User: How does this starting nanobody sit on its target, an SCP2 domain-containing protein from unclassified Theionarchaea?

Target: MEKEMLADTLMETFKERLNALADINKGWNKKIQFCLDDINIGYVIQFKEDGTVGHVDKKSLEKGKVLPADVTVHLTVDVMDRIMKKEIHPVMAMTQGLLQVEGELSALSRLLPVIT

Starting nanobody: ELQLVESGGGLVQAGGSLTVSCAASGDISNIFVMGWSRQAPGKERELVAEILFTGATGYADTVKGRFTISRDNAKNTLYLQMNSLKPEDTAMYYCAAMRLVGYYIDDEHWGQGTQVTVSG

Structure prediction before any mutation:
């Protein structure tokens, strides 16, 4: 599906940028899930002790379900694309209800620098 | 500079209730997330509850259903309502906040803490 191919590309770009910031994530051994609610796909990223992230685990989700994670981010493929292109700031997306976060909310401090 | 001052701690009987407060002052613009952590003697500090600027909340499993975090934006004050208190809730309770600067969240800022002691 065209949206799914875009989502896969966005997640690989996000992973590459996270690894460029690995030094600031050392010791943060958390699991983050991105739920793309318009295509019902969850992408799970595990941070390693050295601050790097490995393979992005991709799973189809039953509607309304999520995988286990320390923090889960809900958005659509289009919203993710717009955020990565800096067309909308993540804080604005949250204010508009286009992006929702559950779990360990302070984890967002590790994700926001990726957009720059 | 952002300043955080906790208050409202004290001695309470097991099963009782207590509310702690955190007043924010100084550079209070763009506070992105606020929260409560606690530290018992000889233990590591642990996250208790958080609240985003949107009002979304998160809780540690050990306090879910018993504790409620809230924020009064007019007073720039964060609250933690603690119900059904247990002796294991005894700890120094710290307020923390992070400010958003562009695409970066500033370093965490901490208060000096307020002691909560639950006797059984």
């Amino acid at each position: 599906m065209e949206k799914e191919m875009l989502a896969d590309t966005l997640m690989e770009t996000f992973k590459e940028r996270l690894n460029a910031l690995a030094d600031i994530n050392k010791g943060w051994n958390k699991k983050i899930q991105f739920c793309l609610d318009d295509i019902n796909i969850g992408y799970v990223i595990q941070f390693k002790e050295d601050g790097t992230v490995g393979h992005v685990d991709k799973k189809s989700l039953e509607k309304g379900k999520v995988l286990p994670a320390d923090v889960t981010v809900h958005l659509t493929v289009d919203v993710m694309d717009r955020i990565m292109k800096k067309e909308i700031h993540p804080v604005m997306a949250m204010t508009q209800g286009l992006l929702q976060v559950e779990g360990e909310l302070s984890a967002l401090s590790r994700l926001l620098p990726v957009i720059t | 500079e952002l300043q955080l001052v906790e208050s409202g701690g004290g001695l309470v009987q097991a099963g009782g209730s207590l509310t702690v407060s955190c007043a924010a002052s100084g550079d209070i613009s763009n506070i992105f997330v606020m929260g409560w952590s606690r530290q018992a003697p000889g233990k590591e500090r642990e996250l208790v509850a958080e609240i985003l600027f949107t009002g979304a909340t998160g809780y540690a499993d050990t306090v879910k259903g018993r504790f409620t975090i809230s924020r009064d934006n007019a007073k720039n004050t964060l609250y933690l309502q603690m119900n059904s208190l247990k002796p294991e809730d005894t700890a120094m309770y710290y307020c923390a906040a992070m400010r958003l600067v562009g695409y970066y969240i500033d370093d965490e800022h901490w208060g000096q803490g307020t002691q909560v002691t639950v006797s059984g």

Model: All structures and binding effects here are computed predictions, not measurements. Numbering is sequential along each chain, not an antibody scheme.

The binder's F32 in CDR1 and L52, F53 and T54 in CDR2 cover a hydrophobic, helical patch formed by target V91, M94, L105, L108 and L112. Binder E50 hydrogen-bonds to target L105 and S106, and framework L47 meets target E104. CDR3 reaches from target H89 across to S109 and T116.

User: Take G to L at position 102 and Y to F at 103, in CDR3. The glycine's backbone hydrogen-bonds to target H89, and the tyrosine rests against target H89, P90, I115 and T116. Does this mutant represent a predicted improvement in binding?

Model: No, a large regression, with no reliable binding position. The loop may need glycine's flexibility or tyrosine's hydroxyl, but the pair cannot show which. The starting design remains the incumbent, the best so far.

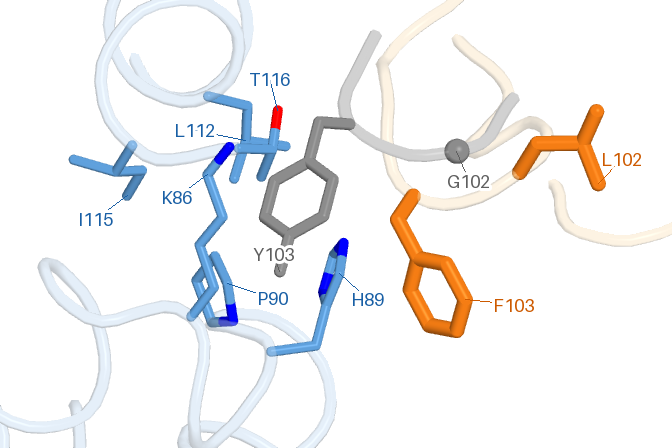
G to L at 102 and Y to F at 103 beside target H89 and P90, with old side chains gray, new ones orange and target residues blue. Throughout, dashed lines are the polar contacts of just the one model drawn; the text goes by what most predictions agree on, which may be fewer bonds.

User: Consider M to Q at position 98, L to K at 100, I to V at 105 and E to P at 108, all in CDR3. The methionine grazes target S106 and S109, the leucine meets target V91, the isoleucine meets target S109 and L112, and the glutamate has no lasting partner. Is this mutant predicted to bind more strongly?

Model: No, it appears to bind far more weakly, and its placement is uncertain. Lysine beside a hydrophobic patch or proline constraining the loop could be responsible.

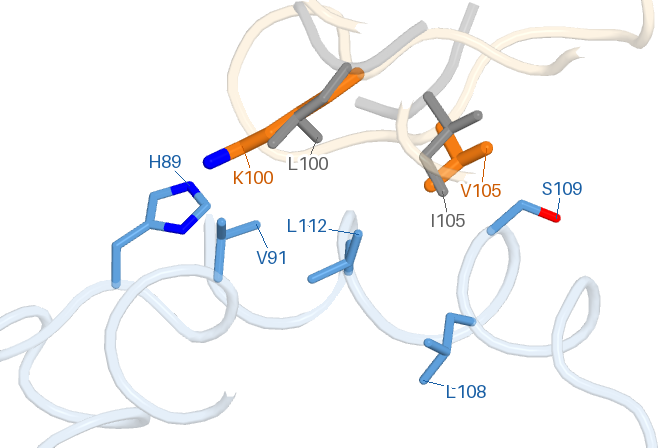
I to V at 105 and L to K at 100, overlaid on the incumbent's pose near target V91, S109 and L112.

User: Binder T57 in CDR2 brushes target L105, while binder I105 lies against target S109 and L112. With T to W at position 57 and I to L at 105, how would the binder fare?

Model: Likely far worse than the incumbent, with no dependable docking. Tryptophan's bulk or leucine's different branching may spoil the fit.

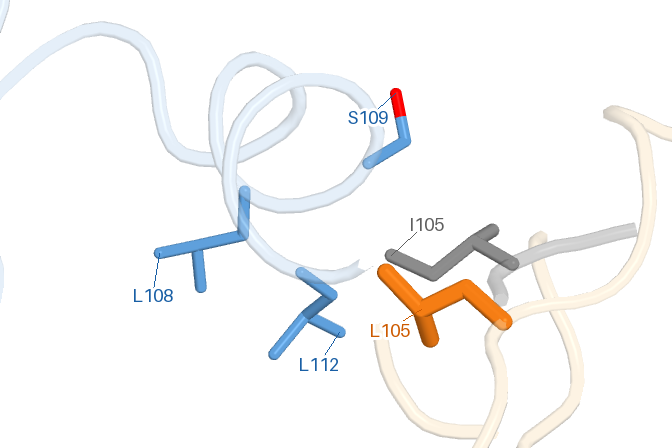
I to L at 105 beside target L108, S109 and L112.

User: Take L to H at position 52, L to V at 100, Y to W at 103 and Y to V at 104. L52 touches target L105 and L108, L100 target V91, and Y103 target H89, P90, I115 and T116; binder Y104 has no consistent contact. Do these compromise predicted binding?

Model: Yes, severely, and no clear arrangement emerges. A polar histidine among leucines or an oversized tryptophan might explain it.

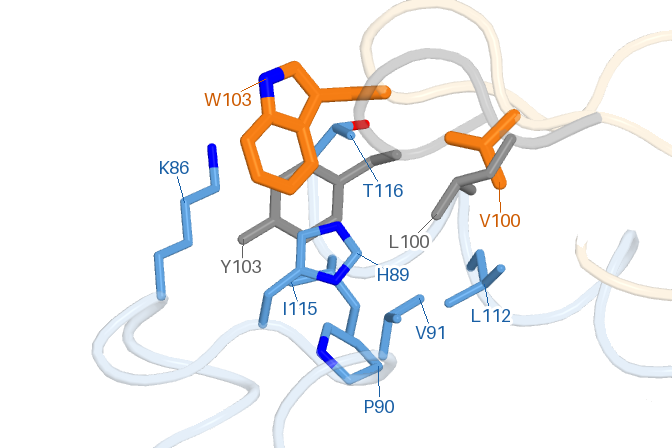
Y to W at 103 and L to V at 100, overlaid on the incumbent's pose near target H89, P90 and V91.

User: In CDR2, A56 skims target L105, and G58 skims target G103 and L105. Do A to T at position 56 and G to S at 58 represent a predicted improvement?

Model: Yes, an improvement, and this mutant becomes the incumbent. S58 hydrogen-bonds to the backbone of target G103 and sits against target L105, while T56 lightly touches target V101 and L105. Binder M98 also settles against target S106. Filling space beside the target loop plausibly helps, though neither mutation is tested alone.

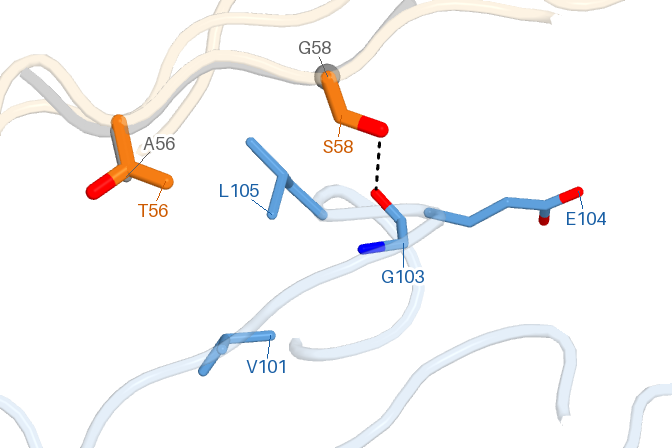
G to S at 58 and A to T at 56 beside target V101, G103 and L105.

User: Binder F53 leans on target V91 and M94, and T56 grazes target V101 and L105. Is a mutant with F to Y at position 53 and T to V at 56 predicted to bind more strongly?

Model: No, it appears to bind far more weakly and cannot be placed reliably. The added hydroxyl may suit the hydrophobic patch poorly, but the valine could contribute too.

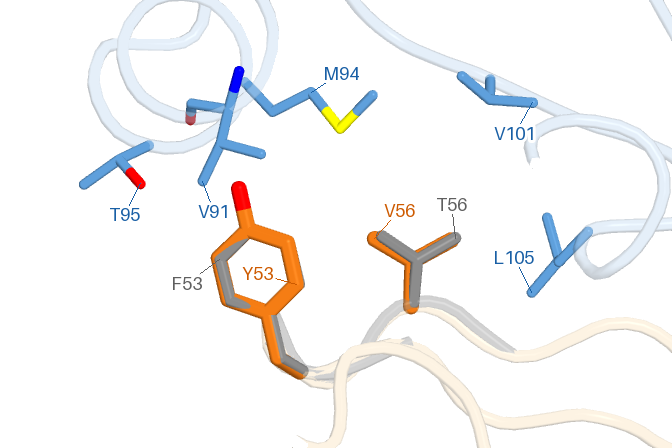
F to Y at 53 and T to V at 56, overlaid on the incumbent's pose near target V91, M94 and L105.

User: Consider I to H at position 51, L to E at 52, S to T at 58 and I to L at 105. I51 brushes target L105, L52 brushes target L105 and L108, S58 bonds to target G103, and I105 meets target S109 and L112. How would this mutant fare?

Model: Likely far worse, with its position unresolved. Placing glutamate's charge beside leucines is one plausible cost among the four mutations.

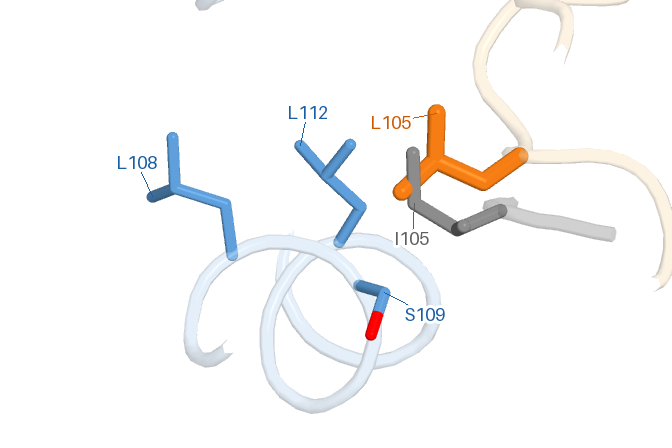
I to L at 105 near target L108, S109 and L112.

User: F32 in CDR1 nestles against target M94, L108 and L112. Does F to M at position 32 compromise predicted binding?

Model: Yes, severely: this mutation alone leaves no trustworthy pose. Methionine is also hydrophobic, so the patch probably needs the broad, rigid shape of the ring.

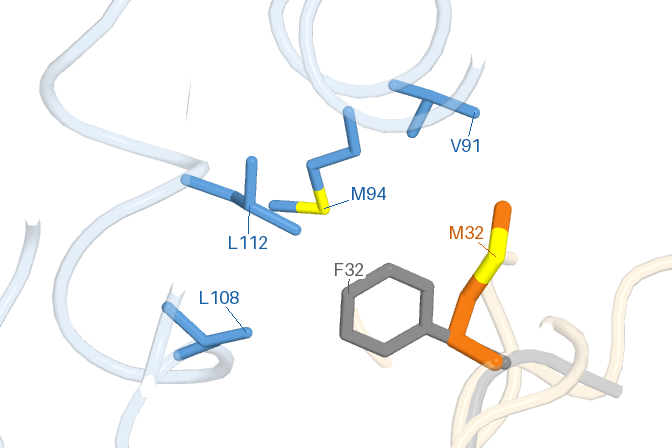
F to M at 32, overlaid on the incumbent's pose near target M94, L108 and L112.

User: Its neighbor V33 only just reaches target L105 and S106. Does V to L at position 33 represent a predicted improvement?

Model: Yes, an improvement, and it carries forward into the incumbent. L33 now presses against both residues, while binder L100 shifts from target V91 to L112. The longer side chain probably closes a gap that valine leaves open.

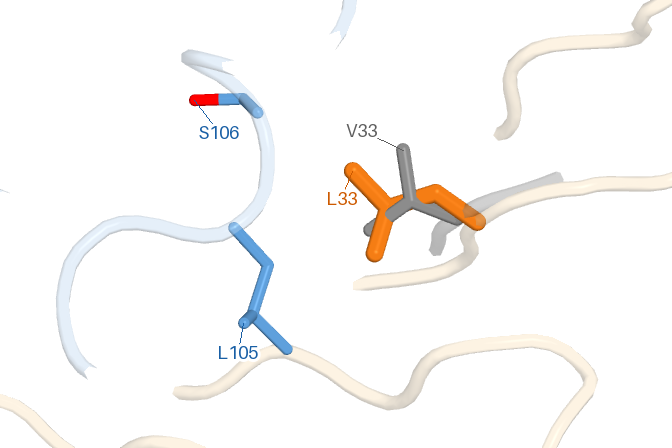
V to L at 33 beside target L105 and S106.

User: Take E to T at position 50, L to Y at 52, S to L at 58 and G to N at 102. L52 contacts target L108, while E50 hydrogen-bonds to target L105 and S106, S58 to target G103, and G102 to target H89. Is stronger binding predicted?

Model: No, it appears far weaker, without a settled placement. Threonine is probably too short to reproduce glutamate's hydrogen bonds, though the other mutations may share the blame.

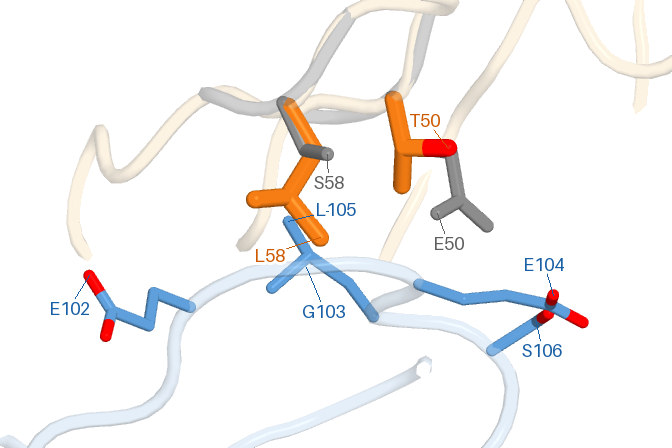
S to L at 58 and E to T at 50, overlaid on the incumbent's pose near target G103, L105 and S106.

User: Binder F53 still covers target V91 and M94, with T56 skimming target V101 and L105. How would the binder fare with F to M at position 53 and T to V at 56?

Model: Likely worse than the incumbent. M53 keeps target V91 but loses target M94, V56 makes the same light contacts as threonine, and binder L100 swings from target L112 back to V91. Losing the ring's coverage is a reasonable explanation, although both mutants at 53 also carry V56.

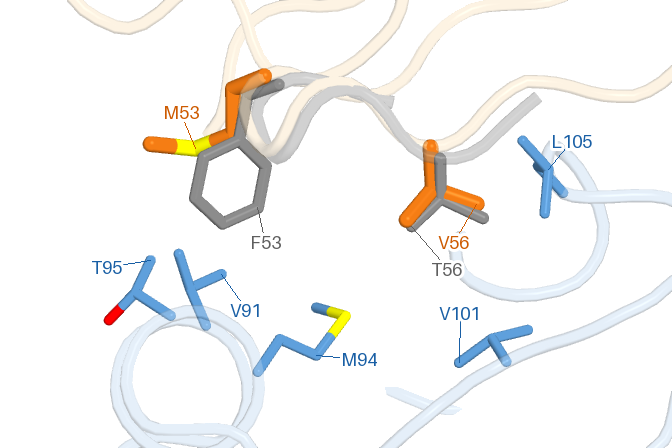
F to M at 53 and T to V at 56 beside target V91, M94 and V101.

User: Binder E50 bonds to target L105 and S106, and Y103 lies against target H89, P90, I115 and T116. Do E to N at position 50 and Y to S at 103 compromise predicted binding?

Model: Yes, greatly, leaving no credible docking. Both side chains shrink, which may remove a polar anchor and a broad aromatic contact at once.

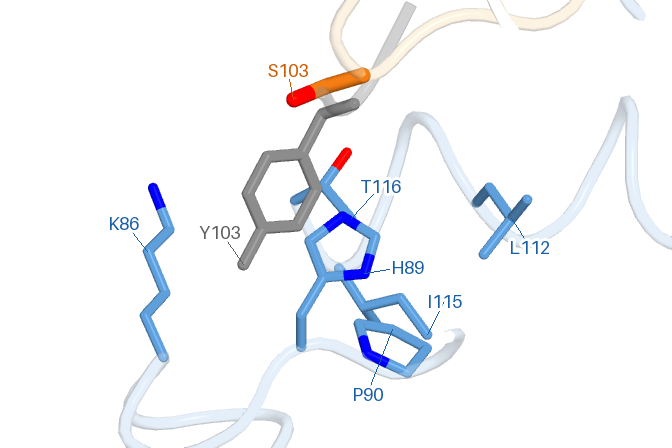
Y to S at 103 beside target H89, P90, I115 and T116.

User: M98 in CDR3 now rests on target S109. Does M to Q at position 98 represent a predicted improvement?

Model: No; modelled binding is neither better nor worse, so the incumbent keeps M98. Q98 hydrogen-bonds to target S109, but that bond may only repay the cost of taking polar groups out of water.

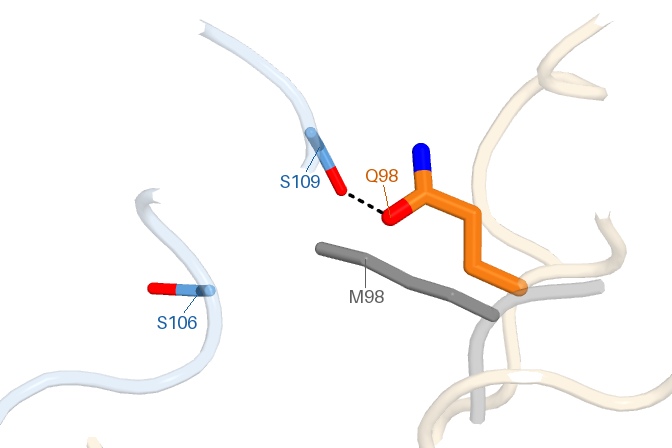
M to Q at 98 beside target S106 and S109.

User: Consider E to H at position 50, L to F at 52, S to H at 58 and L to Y at 100. E50 bonds to target L105 and S106, S58 bonds to target G103, and the leucines touch target L108 and L112, respectively. Is this mutant predicted to bind more strongly?

Model: No, it appears to bind far more weakly, and its pose is unclear. Four new rings may crowd the interface while sacrificing the glutamate's bonds.

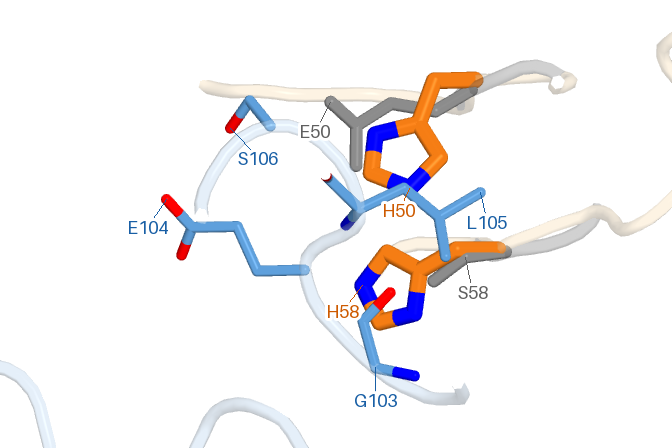
E to H at 50 and S to H at 58, overlaid on the incumbent's pose near target G103, L105 and S106.

User: Binder L52 meets target L108, and Y103 meets target H89, P90, I115 and T116. How would the binder fare with L to V at position 52 and Y to L at 103?

Model: Likely far worse, with no reliable placement. Both replacements are hydrophobic but smaller, suggesting that reach and shape matter at one or both sites.

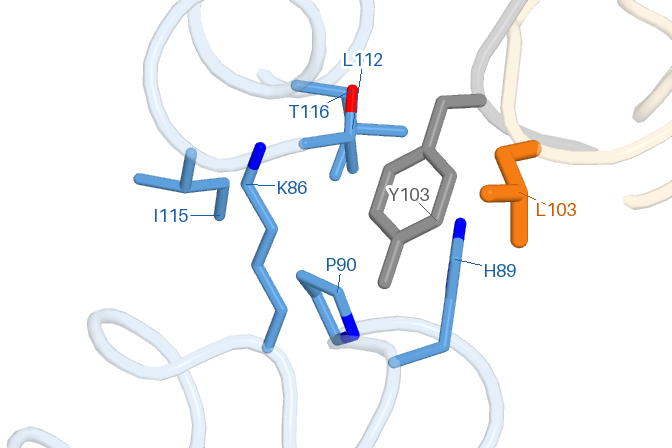
Y to L at 103 beside target H89, P90, I115 and T116.

User: Take S to Y at position 58, R to K at 99, I to V at 105 and E to T at 108. S58 bonds to target G103 and touches target L105, I105 meets target S109 and L112, and binder R99 and E108 lack steady partners. Do these compromise predicted binding?

Model: No, this is a predicted improvement and becomes the incumbent. Y58 gives up the hydrogen bond but spreads across target G103, E104 and L105. V105 retains isoleucine's partners, while K99 and T108 make no lasting contact. The tyrosine's wider coverage may explain the gain, but its effect is not isolated.

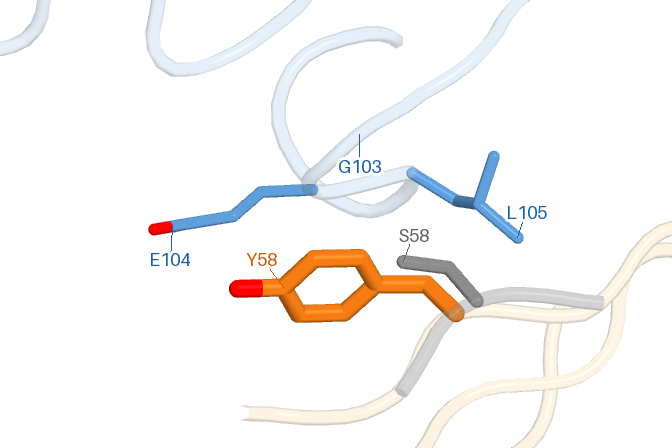
S to Y at 58 beside target G103, E104 and L105.

User: Which design comes out best overall?

Model: This incumbent, which has a confidently modelled interface and is predicted to bind far better than the start. It carries V to L at 33, A to T at 56, G to Y at 58, R to K at 99, I to V at 105 and E to T at 108.

Final nanobody: ELQLVESGGGLVQAGGSLTVSCAASGDISNIFLMGWSRQAPGKERELVAEILFTGTTYYADTVKGRFTISRDNAKNTLYLQMNSLKPEDTAMYYCAAMKLVGYYVDDTHWGQGTQVTVSG

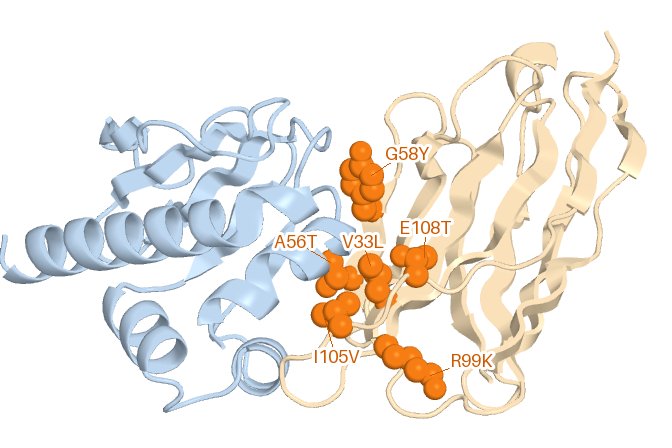
The whole final complex, with the target pale blue, the binder pale orange and side chains that differ from the start as orange spheres.

User: What does this target want from a binder?

Model: The predictions favor closely fitted hydrophobic side chains over the target's helices: binder F32 on target L108 and L112, L33 on target L105 and S106, L52 on target L108, and F53 on target V91 and M94. Single mutations support the ring at 32 and the longer leucine at 33.

They also favor keeping binder E50 for its bonds to the backbone of target L105 and S106, and binder G102 and Y103 around target H89, although that evidence comes from combined mutations. At binder position 58, serine and tyrosine both appear in improved designs. Position 98 accepts methionine or glutamine, and 105 isoleucine or valine.

The predictions argue against swapping F32 for methionine and, less directly, against replacing F53 or Y103, shortening E50, or putting charge against the hydrophobic patch. They favor preserving those anchors while filling the loose contacts around target L105.